Mutating a minibinder against a Streptomyces STAS domain protein

The target, a STAS domain-containing protein from Streptomyces: MRSREDDRLAITPLAVKDECAVLRFSGELDRASEEFYLDRIGAVVASGYRYLVLDVTALVFCDSRGLNCLLALRWLLHRREGRLMLACVGRRLASVLALTGSTEVLPVHTSVSEALRSLPAEQRPDWPPTGETHPGIPLHSPEPLETSWQREDNPHLPPGRDR

The starting binder, 91 residues long: SEEAEFLSGGGNPAEQLRRYPKYMTEEEPSEDEKEFAALLDRLMNLVREGASDEEIKEVLRKVIEKHNELFGTNLSTSEEYLEEVVRNLRQ

Here is the predicted structure of the unmutated complex.
């Protein structure tokens, strides 16, 4: 049973269109929530979404591990010719970004609407979502998942390569 | 290399994210970068735990000094600036 320890962090899909997903982050992004984050976000990226707007209105805590999670996601989306955007960044997170020099590399927007306007129109989901908190967005999209995960066992990454 | 792995069929995104070099770079973090991460985490834990302004400011000064050293910046360590950042971190 997946316990309610994921109450530490919730990632709620709010809207999708084409390759864009709007996700609300709620709670704390840190070492304790990192594995949950990786599982959920990994599934989103594996499903083919490459423009991600993170609504961080309810993200109340982010430390160096949380920041690394965001930077890694930016890196991965960039390699997939996509983009990571943060929306509704509060004072605490803005301070963390400033203290780490990260404001220059993580696009920040005052609202989800503003972030969506930076995208081509065909990538912009209807916003705000109508009547549904979770409009039936499967984080495991019906898109085939085979292309990414069938090649996970790359042979030039031997198990004995310590990290 | 990580690029070759990506091009050969794109490894598992969760594994790619997990293997991303920790903190601020695509390379293995230096000892200075590890120290910076530890200072930042100590700062944020003090904020979460509701530590005093003085405890938070003491660590915040070290964070700023390490930032300036690591990135070649000149962020202020004046009392006025420290107090401003503490107010923002508590919000």
């Amino acid at each position: 049973m997946r316990s309610r320890e994921d109450d530490r962090l919730a990632i709620t899909p709010l809207a999708v269109k084409d390759e864009c997903a709007v996700l609300r982050f709620s709670g704390e992004l840190d070492r304790a929530s990192e594995e949950f984050y990786l599982d959920r976000i990994g599934a989103v990226v594996a499903s083919g979404y490459r423009y991600l707007v993170l609504d961080v209105t309810a993200l109340v805590f982010c430390d160096s591990r949380g920041l690394n999670c965001l930077l890694a996601l930016r890196w991965l989306l960039h390699r997939r010719e996509g983009r990571l955007m943060l929306a509704c960044v509060g004072r605490r997170l803005a301070s963390v970004l400033a203290l780490t020099g990260s404001t220059e590399v993580l696009p920040v927007h005052t609202s989800v609407s503003e972030a969506l306007r930076s995208l081509p129109a065909e990538q912009r989901p209807d916003w705000p979502p109508t009547g549904e908190t979770h409009p039936g967005i499967p984080l495991h999209s019906p898109e085939p998942l085979e292309t990414s995960w069938q090649r996970e066992d790359n042979p030039h990454l031997p198990p004995g390569r310590d990290r | 290399s990580e690029e070759a792995e990506f091009l050969s069929g794109g490894g598992n995104p969760a594994e790619q994210l997990r293997r991303y070099p920790k903190y601020m770079t695509e390379e293995e973090p230096s000892e200075d970068e590890k120290e910076f991460a530890a200072l930042l985490d100590r700062l944020m834990n003090l904020v979460r735990e509701g530590a005093s302004d003085e405890e938070i400011k003491e660590v915040l000064r070290k964070v700023i000094e390490k930032h300036n050293e690591l990135f070649g910046t000149n962020l202020s360590t004046s009392e006025e600036y420290l107090e401003e950042v503490v107010r923002n971190l508590r919000q």

The site had two main patches. The binder's second helix laid P13, L17 and Y20 across a largely nonpolar target surface including L38, V45, A72, W75 and L76, with binder R18 paired to target E35. Its third and fourth helices covered target F61, S64, V96, L99 and T100, while its C-terminus met target R91, R92 and S95.

All structures and effects on binding here are a model's predictions, presumably reasonable but never measured. Each mutant was built on and compared with the template, the best design up to that point. Mutated positions are the binder's, and their partners are the target's.

The first mutant was E15F/M44Q. E15 had no steady partner, whereas M44 lay against F61, D63, R92 and V96. The change seemed to hurt predicted binding badly. F15 touched nothing, and Q44 kept only F61 while hydrogen bonding to the C62 backbone. A polar amide was probably a poor substitute for methionine in this partly greasy pocket, though E15F may have contributed.

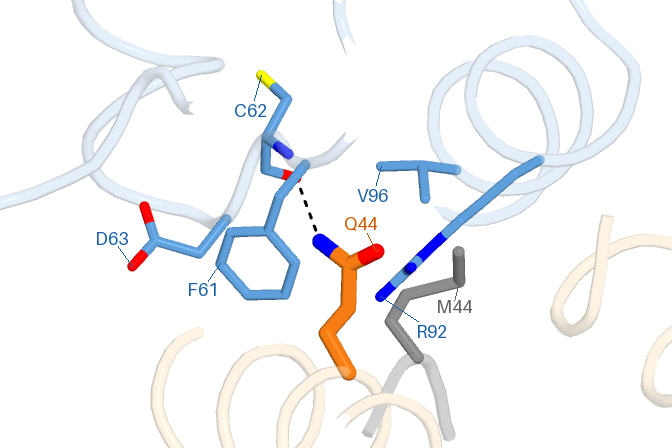
M44Q beside target F61, C62, D63, R92 and V96, with the old side chain gray, the new one orange and the target blue. These views use one predicted model apiece and draw its polar contacts as dashes; the text follows the consensus of the predictions, so the two can differ.

G9N/G11R replaced two loop glycines, the first clear of the target and the second grazing R80. It was likely a wash for binding. N9 found no partner and R11 only brushed R80 and W149, although binder Q16 gained a hydrogen bond to R80. The loop seemed too peripheral to matter much.

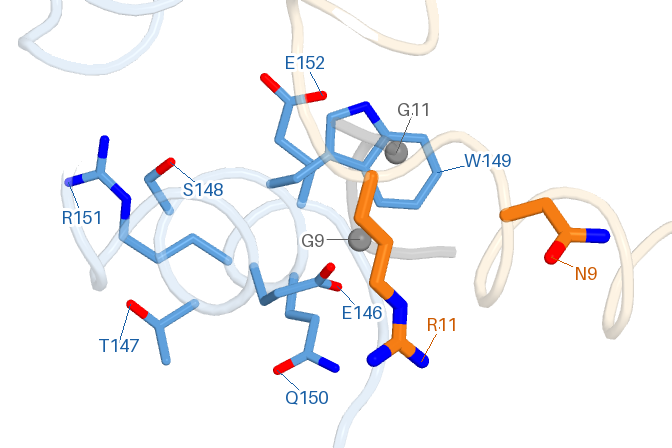
G9N/G11R with target residues E146 through E152.

In P13L/R18I, the proline had rested on G42, V45 and A46, and the arginine had paired with E35 and leaned on L38. This variant was predicted to bind far less avidly than the template. The pose shifted, L13 ended up on N68 and C69, and I18 touched nothing. Losing either the compact proline or the salt bridge could have unseated the helix.

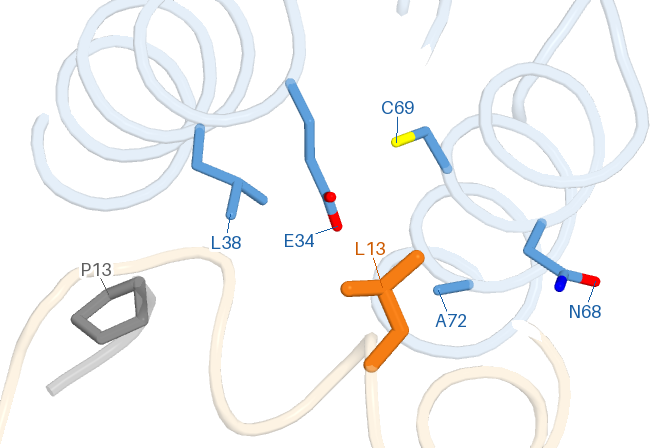
P13L near target L38, N68 and C69, with the template superposed on the mutant's pose.

G9K/R48F combined the free loop position with an arginine that bridged to E28 and D30 and lay on F61. The change appeared very damaging to modelled binding, and the binder could no longer be placed reliably. Since position 9 had tolerated asparagine, I suspected R48F, which left two carboxylates without their partner, but the lysine was never tested alone.

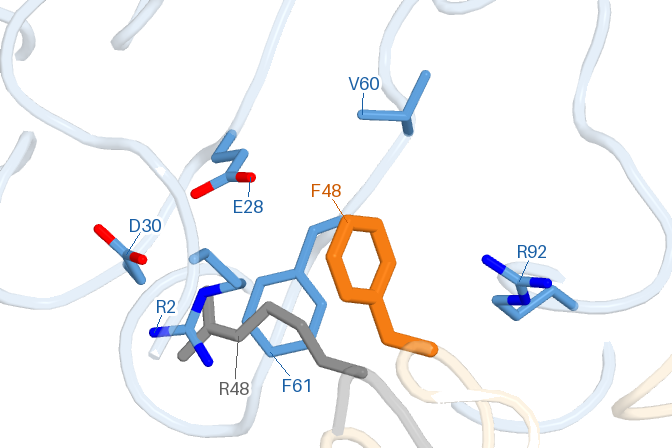
R48F with target E28, D30 and F61.

Next came L17I/N88T. L17 sat among L38, A72, L73 and L76, and N88 against R91. The pair was likely a large setback for binding. I17 reached only L38 and L76, T88 made just glancing contacts, and binder L89 and Q91 lost packing on the target. Isoleucine's branch near the backbone may have fitted the hollow poorly, but both patches suffered, so the blame could not be assigned.

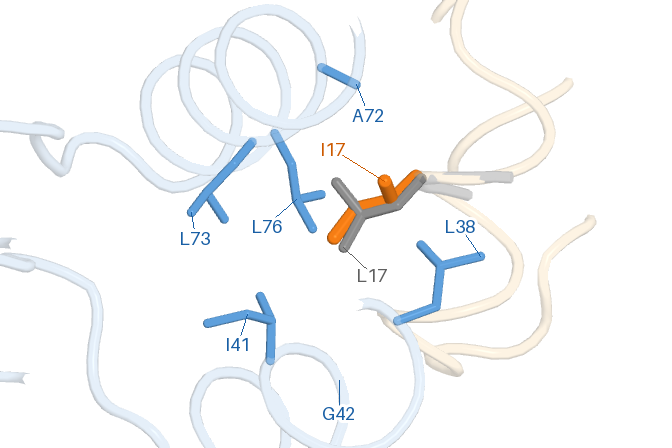
L17I among target L38, A72, L73 and L76.

F36L/N88D altered a phenylalanine resting on T100 and the same asparagine beside R91. The variant was expected to bind more avidly, and it became the template. L36 only skimmed L99 and T100, while D88 stayed on R91. Nearby, binder V63 reached L99, binder F71 reached T100, and binder H67 exchanged its T100 contact for a hydrogen bond to the L99 backbone. Removing the ring may have let the fourth helix settle, and an acid plausibly suited R91, though no salt bridge appeared and neither mutation was isolated.

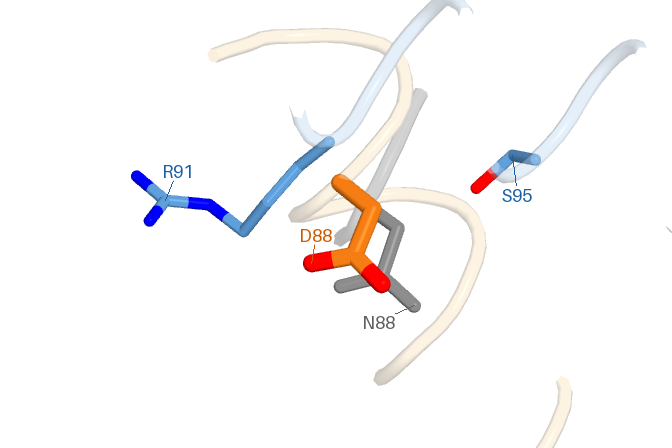
N88D beside target R91 and S95.

L70I/F71K changed a leucine with no target contact and the ring now covering T100 and G101. It seemed to do nothing to predicted binding. I70 stayed clear and K71 hardly reached T100, but binder I64 and H67 picked up L99 and T100, respectively, perhaps making up for the ring.

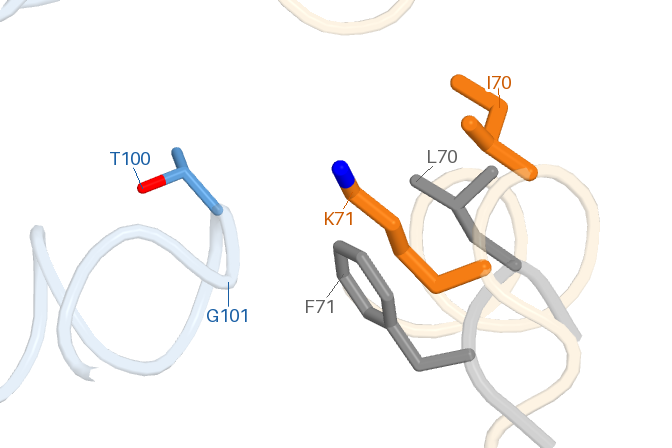
L70I/F71K near target T100 and G101.

In K22R/L40M, the lysine had been close to the similarly charged R65, and the leucine had touched S64 and T100. This was likely a setback for binding. R22 grazed N68, and M40 left S64 to lie on V96, L99 and T100. Leucine's shape may have suited the spot better, although the contacts alone did not explain the loss.

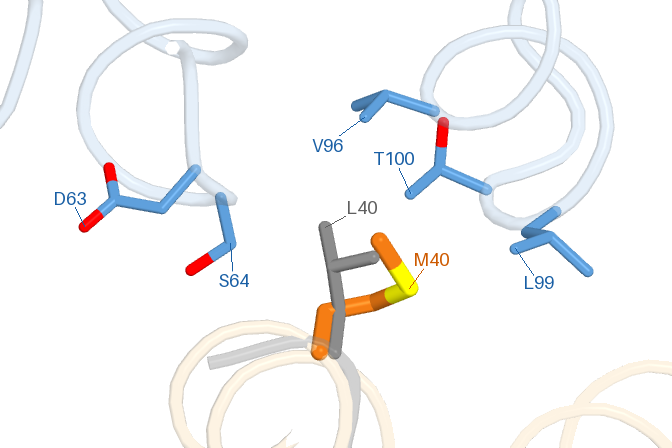
L40M with target S64, V96, L99 and T100.

L36K/H67Y replaced the marginal leucine and the histidine bonded to the L99 backbone. The variant was predicted to bind about as well as the template. The pose moved, K36 made no contact, and Y67 lay on T100 without the hydrogen bond. Binder I64 and L75 took up L99 as binder V63 let go, suggesting that this patch could be covered in several ways.

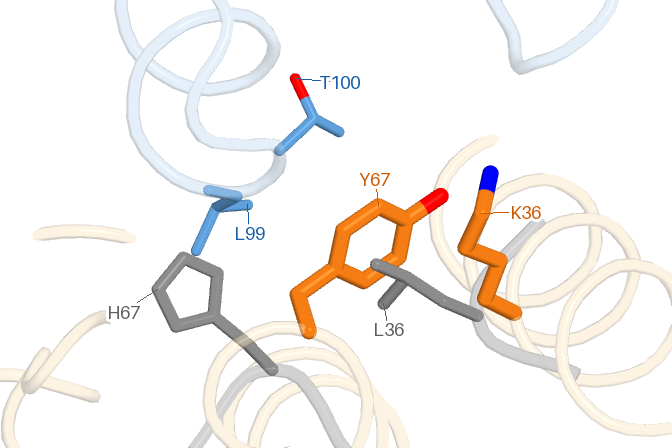
L36K/H67Y near target L99 and T100, with the template superposed on the mutant's pose.

Y23F/L43Y involved a tyrosine whose backbone bonded to N68 and a leucine just within reach of L99. The change seemed to hurt modelled binding severely. F23 lay on S64 and N68 without that bond. Y43 bonded to S95 and spread over V96 and L99, but binder R48 lost its bridge to D30, and binder L40 and F71 left T100. The new ring may have wedged its neighbors away, though Y23F could also have been responsible.

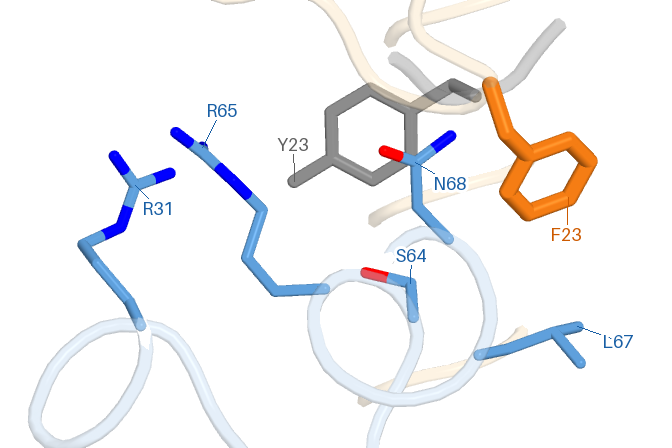
Y23F with target S64, R65 and N68.

For L7I/L89D, L7 had no steady contact, while L89 lay on S95 and bonded through its backbone to R92. This was likely a major setback for binding, and no trustworthy pose emerged. I suspected the charge at 89, where a nonpolar side chain may have been needed to seat the C-terminus.

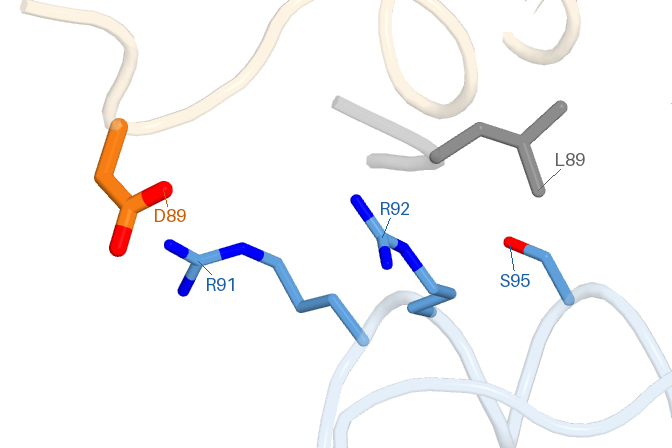
L89D near target R91, R92 and S95, with the mutant superposed on the template's pose.

P21I/Y81F changed a proline that scarcely met N68 and a tyrosine with no steady partner. The variant was predicted to bind more avidly and took over as the template, retaining F36L/N88D. I21 nestled among E34, R65, N68, C69 and A72, and F81 lay on W149 and H156 in the target's C-terminal tail. Binder T25 gained hydrogen bonds to R65 and N68, although binder Y20 lost N68 and L71. Filling the space at 21 and engaging the tail were both plausible sources of the gain.

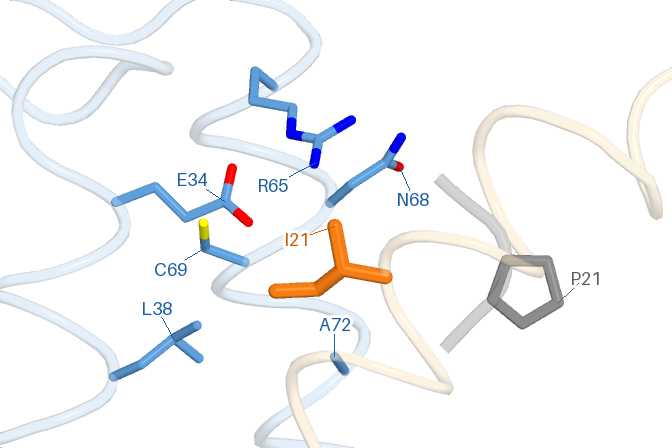
P21I among target E34, R65, N68, C69 and A72, with the previous template superposed on the mutant's pose.

S8A/Q16L replaced a serine away from the target and a glutamine now only skirting W75 and L76. It appeared to leave predicted binding unchanged. A8 touched nothing, and L16 merely brushed the same residues and R80, probably too distant to bury much surface.

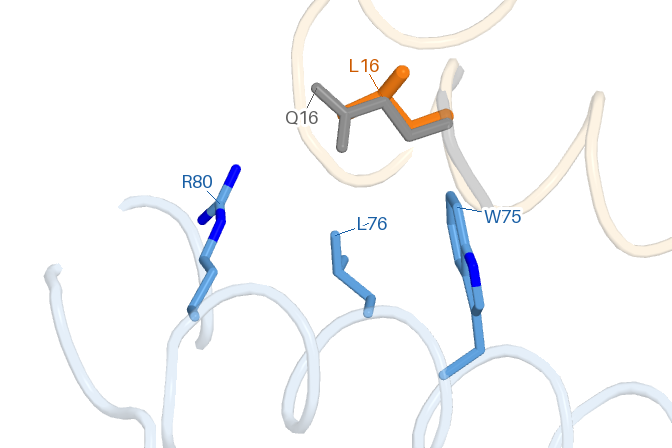
Q16L beside target W75, L76 and R80.

In S76H/L89S, the serine had held H156 through hydrogen bonds, one between backbones, and the leucine had met R92 and S95 as before. This was likely a large setback for binding. The pose shifted, H76 lost the tail, and S89 kept the backbone bond to R92 but left S95. A second polar replacement at 89 faring badly pointed to a need for nonpolar bulk, though losing the H156 bonds may have mattered too.

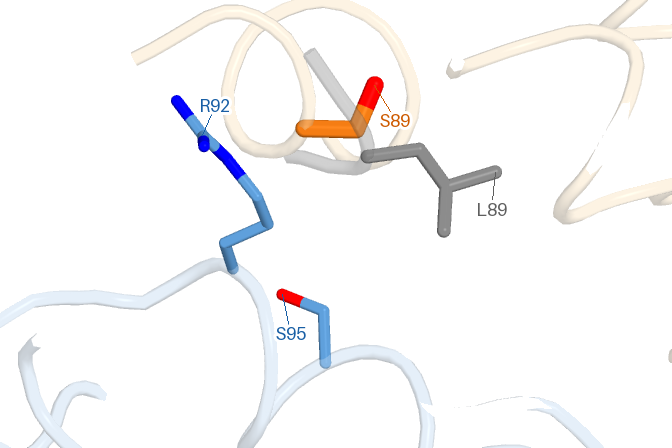
L89S with target R92 and S95.

L7I/L36V came when L7 was resting on W75 and L36 was still skimming L99 and T100. The variant was expected to bind about as well as the template. I7 kept W75, and V36 lost contact. Position 36 again looked permissive, and the tolerance of I7 here made L89D the likelier cause of the earlier L7I/L89D result.

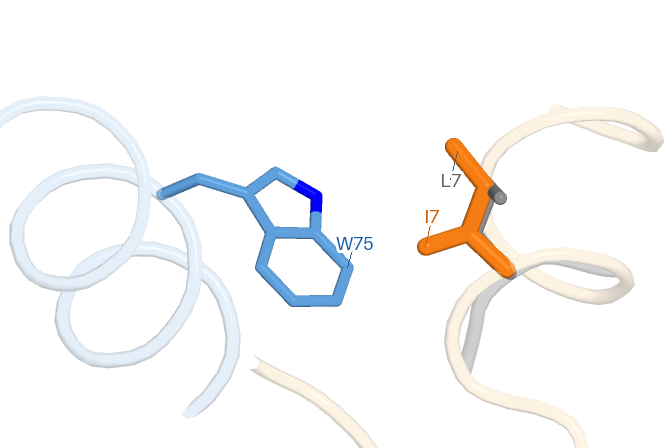
L7I against target W75.

L40Q/E84S changed the leucine now spanning S64, L99 and T100 and a glutamate at the fringe of S148, N154 and H156. It seemed to hurt predicted binding greatly. Q40 bonded to the L99 backbone and kept T100 but left S64, and S84 touched nothing. Like methionine, glutamine failed to hold S64, and its polar tip probably cost more to bury, though E84S was not excluded.

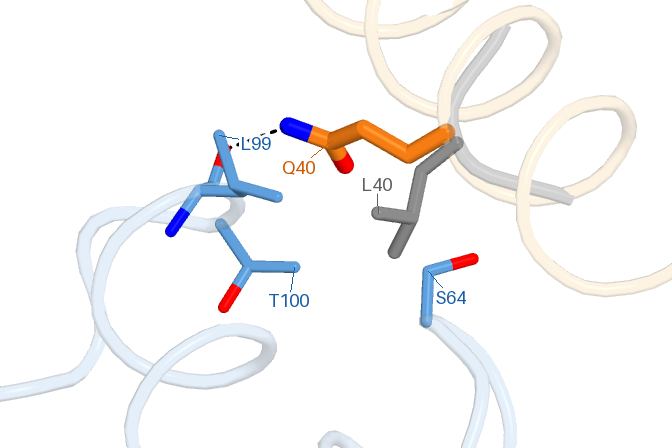
L40Q with target S64, L99 and T100, with the template superposed on the mutant's pose.

L17F/D88N revisited the leucine among L38, A72, L73 and L76 and the aspartate, which lay on R91 and by now also bonded to S148. It was likely a setback for binding. F17 added Y37 and I41, but binder P13 lost G42 and binder A14 lost L38, as though the ring propped the helix up. N88 kept R91 and traded S148 for a backbone bond to R92. Either mutation could have been the cost.

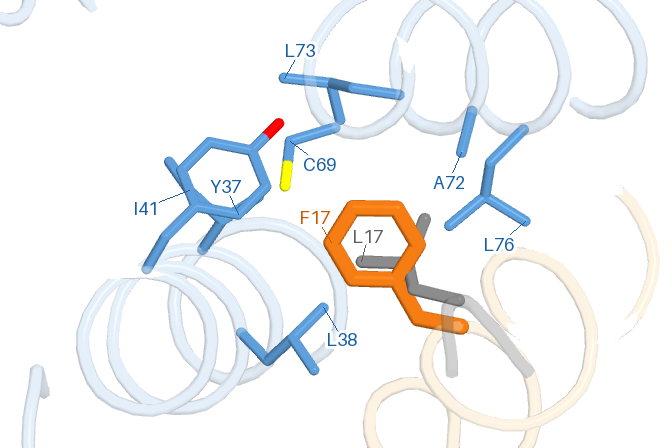
L17F among target Y37, L38, I41, A72, L73 and L76.

Y20L/D88R replaced the tyrosine on A72 and W75 and that same aspartate. The variant was predicted to bind about as well as the template. L20 kept both partners, and R88 stayed on R91 without the S148 bonds. That a charge reversal was tolerated argued against any strict need for the acid, and threw more suspicion on position 17 in the two mutants that had changed both sites.

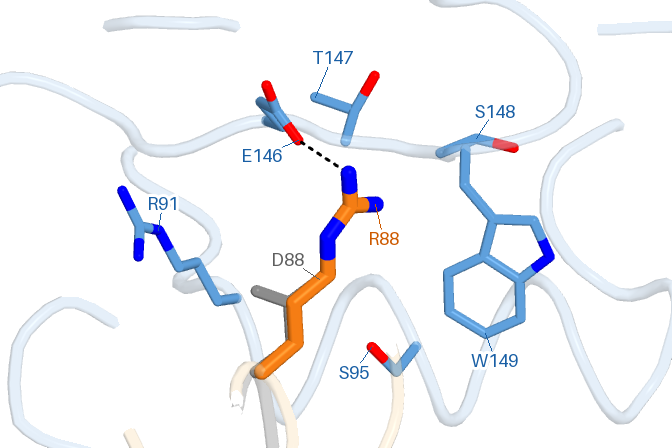
D88R near target R91, S95, S148 and W149.

The best design therefore carried P21I/F36L/Y81F/N88D. It was predicted to bind far better than the starting binder, with a confidently modelled interface.

Its sequence: SEEAEFLSGGGNPAEQLRRYIKYMTEEEPSEDEKELAALLDRLMNLVREGASDEEIKEVLRKVIEKHNELFGTNLSTSEEFLEEVVRDLRQ

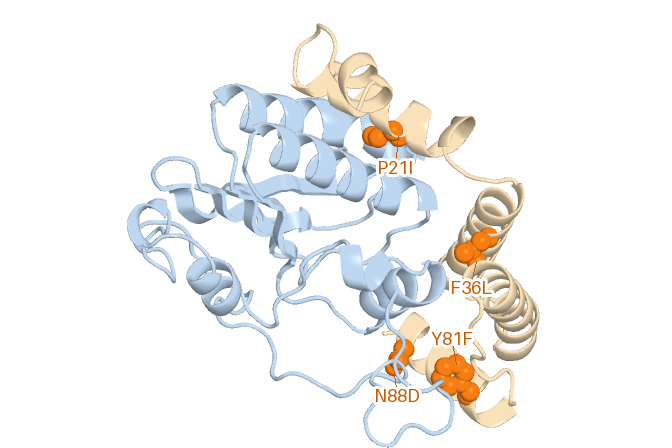
The final complex, with the target pale blue, the binder pale orange and the mutated side chains as orange spheres.

Because every mutant carried two mutations, preferences at single positions remained inferences. On the binder's second helix, the predictions favored well-fitted nonpolar side chains: proline at 13, leucine at 17 against target L38, A72, L73 and L76, and isoleucine at 21 beside target N68 and C69, with R18 paired to target E35. On the third helix they favored leucine at 40, methionine at 44 over target F61 and V96, and arginine at 48 for target E28 and D30. Toward the C-terminus they favored serine at 76 and phenylalanine at 81 against the target's tail, and leucine at 89 on target S95.

Binder positions 20, 36, 67, 71 and 88 tolerated quite different side chains. The predictions argued against polar residues at 40, 44 or 89, removing either salt-bridging arginine, and extra bulk at 17 or 43, where added contacts came with losses among the neighbors.